User: The target is Prp, a ribosomal processing cysteine protease from Ruminococcus, possibly just one domain of it: MMIKVEFFGNEPVYGFHITGHSDINPEGPEILCAAVSSAAYMTANTVTDVIHLEPELKVADGDMMLKVKTEQEAIRCRDLFDGLKLHLSAIAQDYPKYLIITNSEV

The starting binder is this nanobody: AVQLQASGGGFVQPGGSLRLSCAASGFTFSALNMGWFRQAPGKEREFVSYIRAGTGATYYEDSVKGRFTISRDNSKNTVYLQMNSLRAEDTATYYCAASRSRLRSESEPGYWGQGTQVTVSS

Predicted complex (target, then binder):
Amino acid sequence: MMIKVEFFGNEPVYGFHITGHSDINPEGPEILCAAVSSAAYMTANTVTDVIHLEPELKVADGDMMLKVKTEQEAIRCRDLFDGLKLHLSAIAQDYPKYLIITNSEV
Amino acid sequence: AVQLQASGGGFVQPGGSLRLSCAASGFTFSALNMGWFRQAPGKEREFVSYIRAGTGATYYEDSVKGRFTISRDNSKNTVYLQMNSLRAEDTATYYCAASRSRLRSESEPGYWGQGTQVTVSS
């Protein structure tokens, strides 16, 4: 059982899909789930309320997906999404049994 | 567990007013964006309004702008929807919702309340 982070695309990243970070039935230690959730919401709120884009956004308990619609939007979010990927990749090194990070094509 | 309890629905004539309330428990209310959705018979659940935590910024679906006002009282863990100049097409079950992110579509809320019925009929 593990928290899974999927990044859509590479250079640029278009968004992410995170599962297993449930507040109710987490797929890992509570501190890890809280850290992943906090980073994901900070990223999503920056896209919508600081950068002012209208991404695809789907949220349920332990299942969160955000994806910007165009390459130009992804470029505008490049530093933000690259920062998220850097941050979560560092956490995954400390929790290899509980957090996995993958990439997929857009 | 997060619980949201909506109330204040009822029957009203066109042009009338209602005020909906949604009381929240089981989480830190002041940290959550709160909103309202509605579902008319035979239709999909649709966004009505939401209010952000922190900034207090408000958002409205176009057909309700100027008629509906969302507000929150963090001391009572309650969000309100003041509905004025009601029309027959506002008839629906109204649901409150909460999220740590945007609340603009049915796929975005993390938590849902039970509905309260609003019926606008001449």

Where does it sit?

Expert: On a site made of helix, strand and loop. Binder CDR2 meets target helix residues N45 and D49, while CDR3 reaches from target Y41 to the strand at L57 through V59. Numbering is sequential along each chain, with no antibody scheme. All structures and binding effects here are computed, not measured.

User: Binder Y111, in CDR3, hydrogen-bonds to target D23. I'm considering ordering Y111K. Does it bind better or worse?

Expert: Neither; predicted binding is about the same. Lysine loses that bond and only grazes target I24, so the bond seems dispensable. The start remains our baseline, the best design so far.

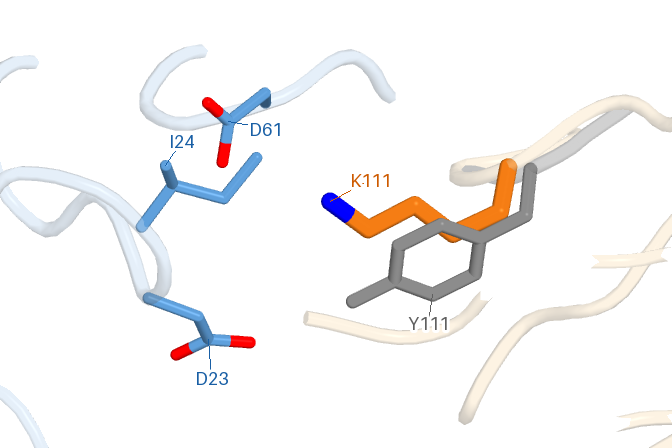
Y111K near target D23, I24 and D61, with the old side chain gray, the new one orange and target residues blue. In every panel, a dashed line is a polar contact in that particular model; the text goes by what most predictions agree on, which may be fewer bonds.

User: In CDR3, R100 has a salt bridge to target D23, packing against Y41 and a backbone hydrogen bond to N45. Binder S107 touches target K58 and bonds to the backbone at L57 and V59. Is binding lower or higher after R100L with S107T?

Expert: Lower, in the prediction. The variant has no reliable bound pose, and neither swap can be blamed individually.

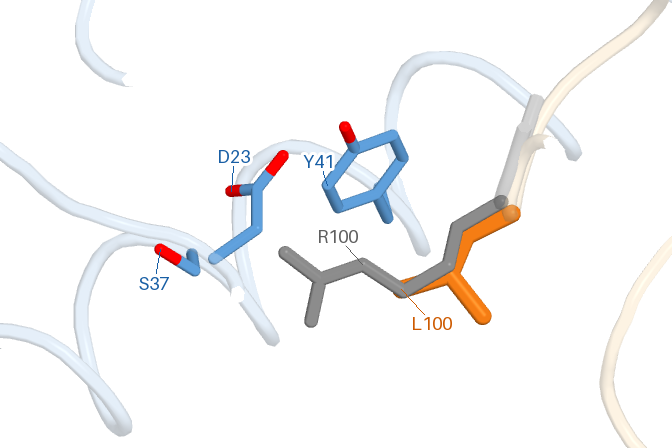
R100L beside target D23, S37 and Y41.

User: Binder R102, also in CDR3, lies against target T48 and L57 and hydrogen-bonds to the P55 backbone. Gain, loss or no change from R102H?

Expert: A large predicted loss. Histidine's contacts are uncertain, but it is probably too short to reach that backbone.

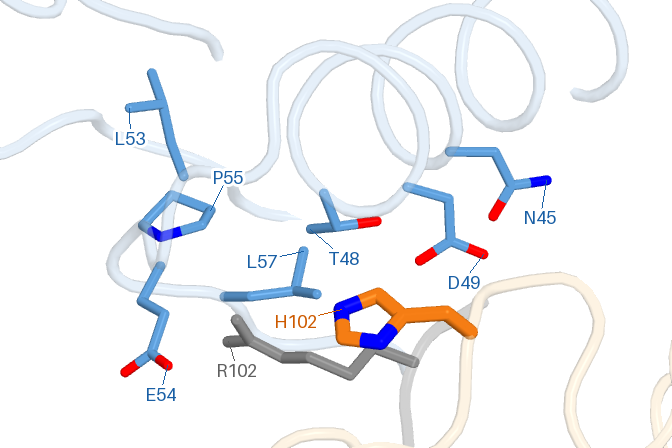
R102H among target N45, T48, D49, L53, E54, P55 and L57.

User: In CDR2, R52 hydrogen-bonds to target N45 and forms a salt bridge with D49. Should R52E go into affinity maturation along with R100Q, at the position touching target D23, Y41 and N45?

Expert: No; the pair is predicted to undermine binding severely. No dependable pose emerges. Glutamate may repel target D49, though this round doesn't separate the swaps.

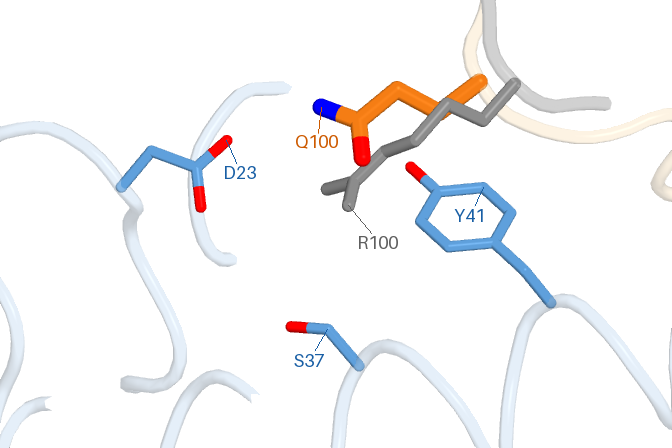
R100Q laid onto the earlier design's pose, with target D23, S37 and Y41.

User: True or false: R102L, replacing the arginine that rests on target T48 and L57, weakens binding.

Expert: True, modelled binding becomes much weaker. Leucine can't be placed reliably. It offers a nonpolar surface but no side-chain hydrogen bond, suggesting that packing alone is insufficient here.

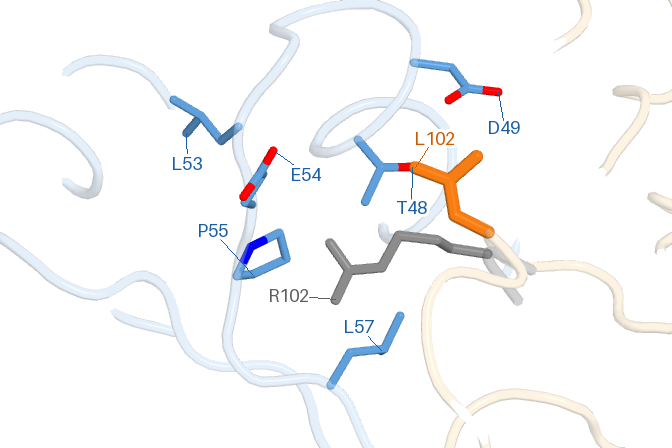
R102L with target T48, D49, L53, E54, P55 and L57.

User: Binder Y59, in CDR2, only brushes target D49. How does Y59A stack up against the baseline?

Expert: Behind it on predicted binding, with an uncertain pose. Such a light contact doesn't explain the drop; the ring might support neighboring binder residues.

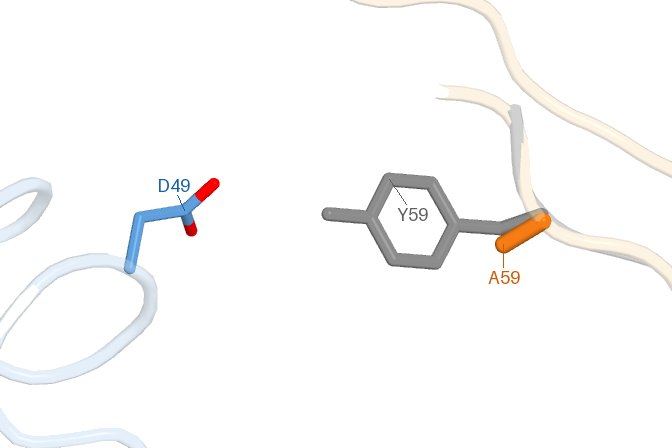
Y59A laid onto the earlier design's pose, near target D49.

User: What about ordering R102E, where arginine bonds to the target's P55 backbone? Better or worse?

Expert: Far worse; computed binding drops sharply and the pose is unresolved. Glutamate can't donate a hydrogen bond to a backbone carbonyl, and nearby target D49 and E54 may repel it.

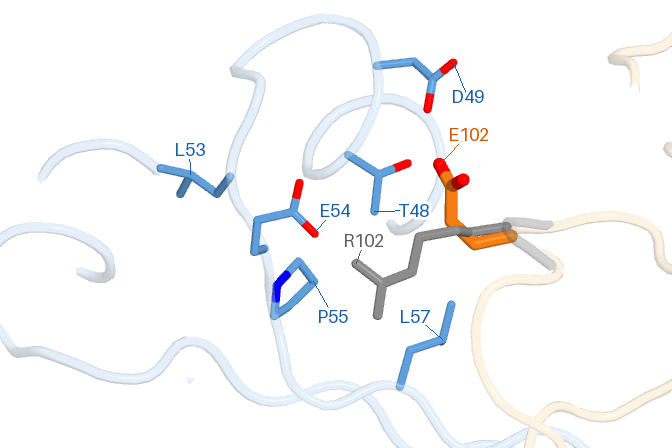
R102E overlaid on the earlier design's pose, with target T48, D49, L53, E54, P55 and L57.

User: In CDR3, S107 bonds to the target strand and P109 grazes target V59. Is binding lower or higher after S107L with P109W?

Expert: Much lower, as modelled, without a trustworthy pose. The bulkier side chains may crowd the strand or reshape the loop, and either could be responsible.

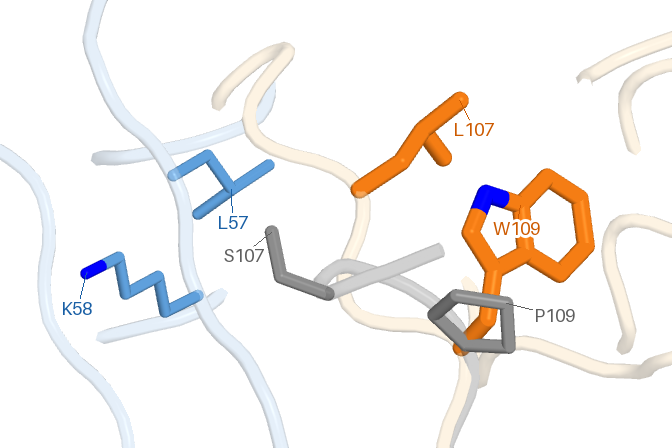
S107L and P109W overlaid on the earlier design's pose, beside target L57 and K58.

User: R102N replaces the side chain touching target T48, P55 and L57. Gain, loss or no change?

Expert: A large loss is predicted, and the new contacts are unclear. Asparagine can donate hydrogen bonds, but probably lacks the necessary reach.

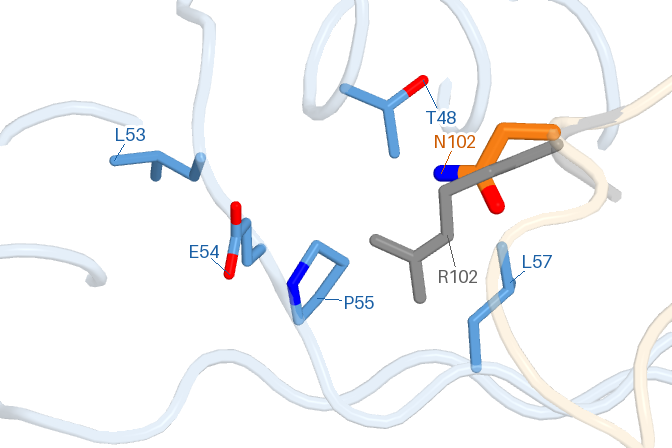
R102N among target T48, L53, E54, P55 and L57.

User: Should R102K, at those same contacts, go into affinity maturation?

Expert: No; it is expected to weaken binding greatly, and it yields no convincing pose. Lysine keeps the positive charge, so charge alone seems inadequate. Together, the swaps here suggest a need for arginine's length and its flat, hydrogen-bonding guanidinium group.

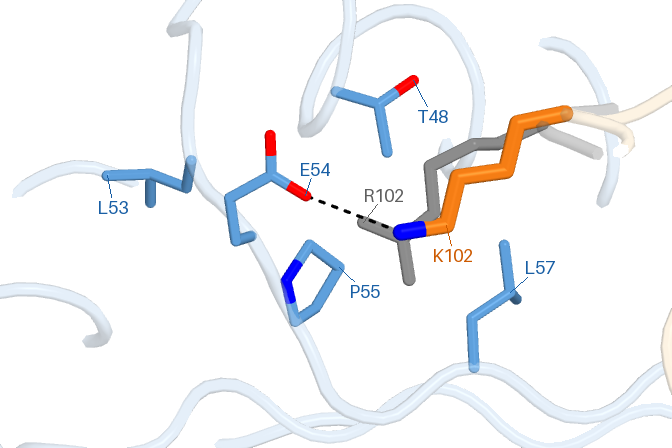
R102K beside target T48, L53, E54, P55 and L57.

User: Binder R100 pairs with target D23 and leans on Y41. True or false: R100D makes a weaker binder.

Expert: True, by prediction. The pose is uncertain, but a short, negative side chain could repel target D23 and cover Y41 poorly.

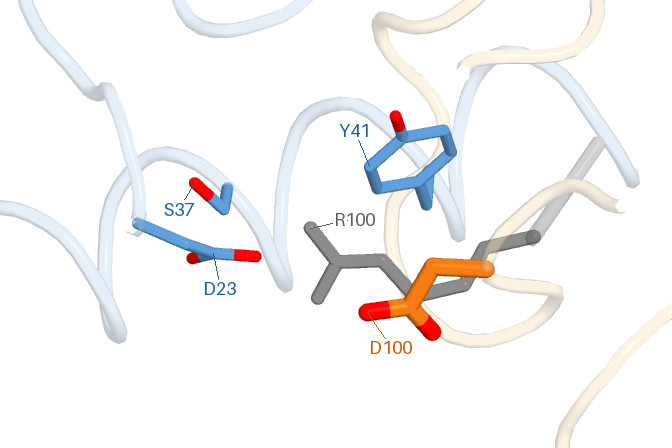
R100D laid onto the earlier design's pose, with target D23, S37 and Y41.

User: Binder G110, in CDR3, makes only glancing contact with target V59. How does G110L compare with the baseline?

Expert: It comes out ahead on predicted binding. Leucine packs against target V59, A60 and D61, probably covering surface that glycine, with no side chain, leaves open. G110L joins the baseline.

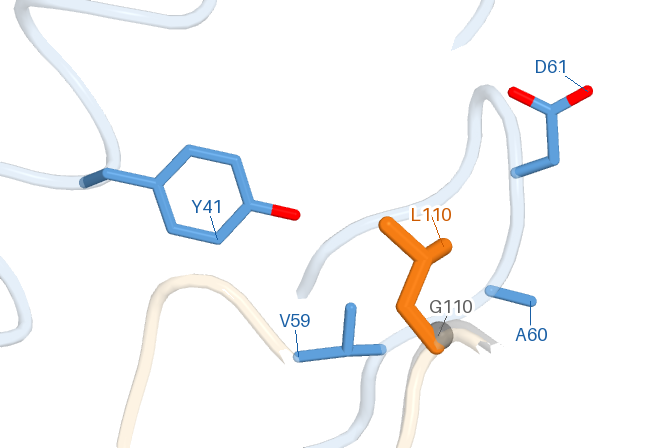
G110L with target Y41, V59, A60 and D61.

User: L32 in CDR1 has no lasting target contact, and S101 in CDR3 touches target Y41. Is binding lower or higher after L32Y with S101V?

Expert: Higher, as computed, and both carry forward. Binder V101 now rests against target L57, while Y32 still has no consistent partner. Nonpolar packing by valine is a plausible reason, but the tyrosine could help indirectly.

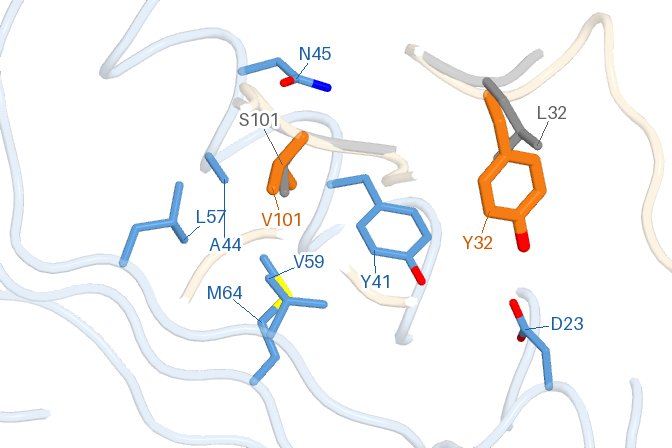
S101V and L32Y, with target D23, Y41, A44, N45, L57, V59 and M64.

User: Binder S107 touches target K58 and bonds to the L57 and V59 backbone. Gain, loss or no change from S107D?

Expert: Essentially no predicted change, so serine stays. Aspartate loses the L57 bond but keeps the K58 packing and the backbone-to-backbone bond with V59. Its negative charge near that lysine may compensate.

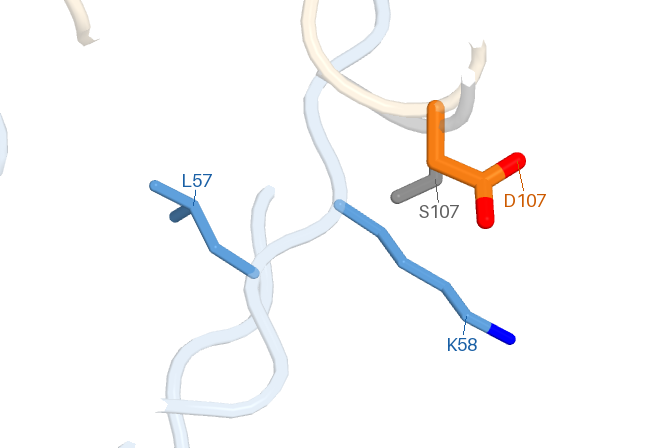
S107D beside target L57 and K58.

User: E108, in CDR3, lies against target L57. Should E108Q go into affinity maturation?

Expert: It's optional; modelled binding seems unaffected, and the baseline keeps glutamate. Glutamine preserves the L57 packing, probably through its similar shape, although binder R102 loses its bond to target P55.

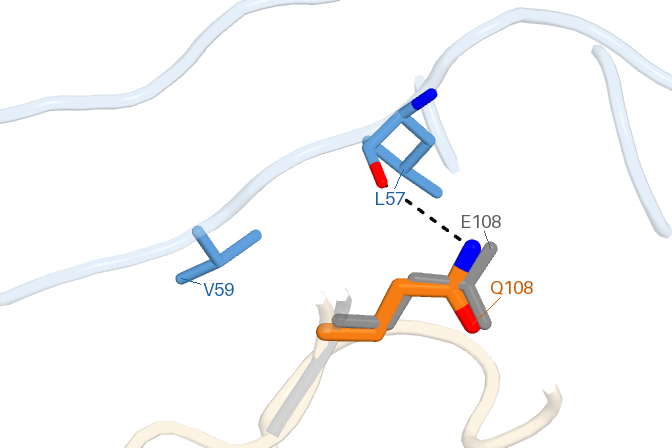
E108Q near target L57 and V59.

User: Binder E108 touches target L57, and binder L110 covers target V59, A60 and D61. True or false: E108L with L110I weakens binding.

Expert: True, the prediction is weaker. L108 still meets target L57, but I110 loses target A60. Binder R102 also loses its hold on target P55 and L57, and binder S107 its bond to L57. Either swap may be shifting the loop.

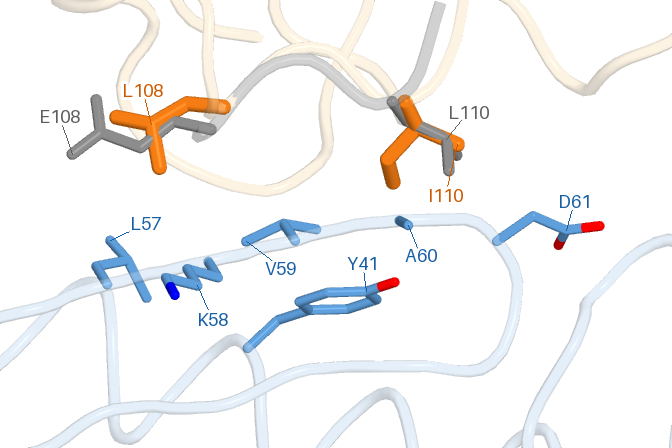
L110I and E108L, with target Y41, L57, K58, V59, A60 and D61.

User: In this baseline, binder R100 contacts target Y41 and N45, without the D23 salt bridge. Binder R102 contacts target T48, P55 and L57 and has a salt bridge to E54. How does R100H with R102Y stack up?

Expert: Far behind in predicted binding, with no reliable pose. That fits the earlier losses on replacing R102, though histidine may contribute too.

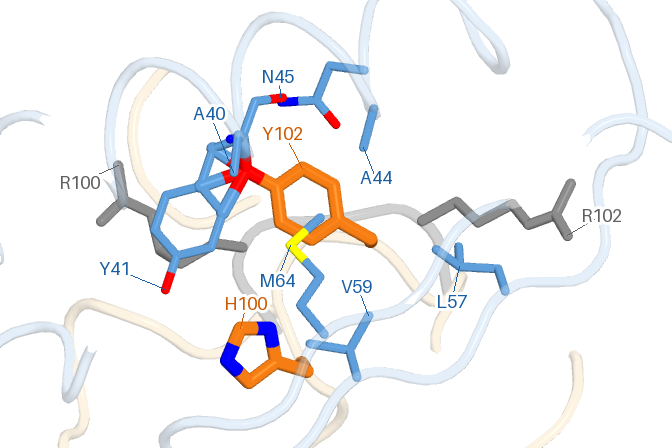
R102Y and R100H, with target A40, Y41, A44, N45, L57, V59 and M64.

User: Binder Y50, in CDR2, just skims target D49. Where does Y50L stand against the baseline?

Expert: Far behind it, as modelled. Leucine makes no persistent target contact, but losing so slight a touch doesn't explain the result. Perhaps the ring braces the binding loops.

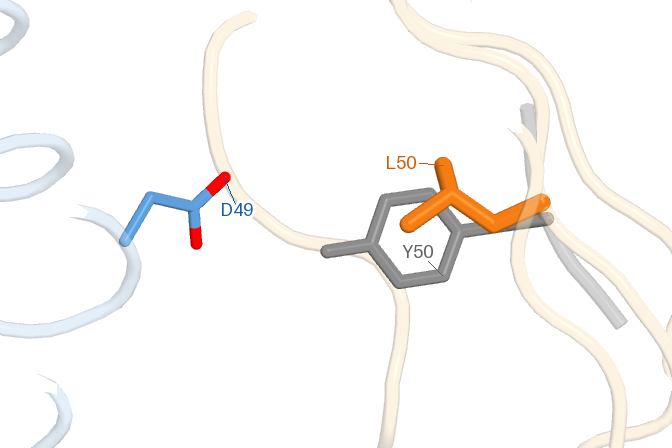
Y50L near target D49.

User: Binder R100 rests on target Y41, with a backbone bond to N45, and binder P109 grazes target V59. If I order R100M with P109V, should I expect better or worse binding?

Expert: Better; predicted binding improves, and both enter the baseline. M100 keeps the Y41 and N45 contacts, and V109 still only brushes V59. Binder R102 stops packing against target L57, as does binder L110 against target D61. The contacts don't explain the gain. Flexible, nonpolar methionine may suit the aromatic ring, or valine may relax the loop.

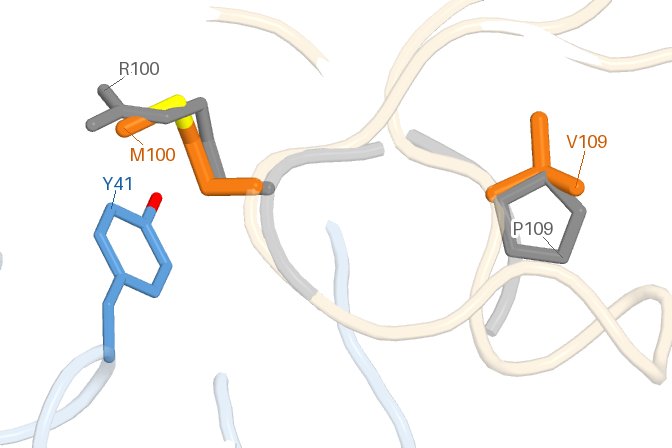
R100M and P109V, with target Y41.

User: Which design ranks best overall?

Expert: The one carrying L32Y, R100M, S101V, P109V and G110L, predicted to bind far better than the start, with a confidently modelled interface: AVQLQASGGGFVQPGGSLRLSCAASGFTFSAYNMGWFRQAPGKEREFVSYIRAGTGATYYEDSVKGRFTISRDNSKNTVYLQMNSLRAEDTATYYCAASMVRLRSESEVLYWGQGTQVTVSS

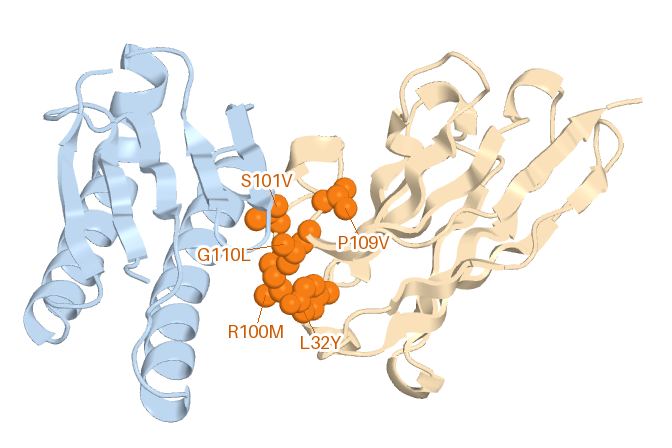
The whole final complex, with the target pale blue, the binder pale orange and side chains that differ from the start as orange spheres.

User: What does this target want from a binder?

Expert: The predictions favor arginine at binder position 102, packing against target T48, pairing with E54 and bonding to the P55 backbone. Every replacement tried fares far worse, even lysine. They also support binder R52 facing target N45 and D49, though it is only changed in a pair.

Along the target strand, they favor nonpolar packing. The clearest case is binder L110 against target V59 and A60. Binder V101 ends up against target L57 and V59, and over on the helix binder M100 covers target Y41, but each shares its credit with a partner swap. Binder position 107 pairs backbones with target V59 and accepts serine or aspartate, while 108 accepts glutamate or glutamine against target L57.

The predictions argue against aspartate at binder position 100 and, more tentatively, against an acid at 52, added bulk at 107 and 109 together, or E108L combined with L110I. They also favor keeping binder Y50 and Y59, however lightly those tyrosines touch the target.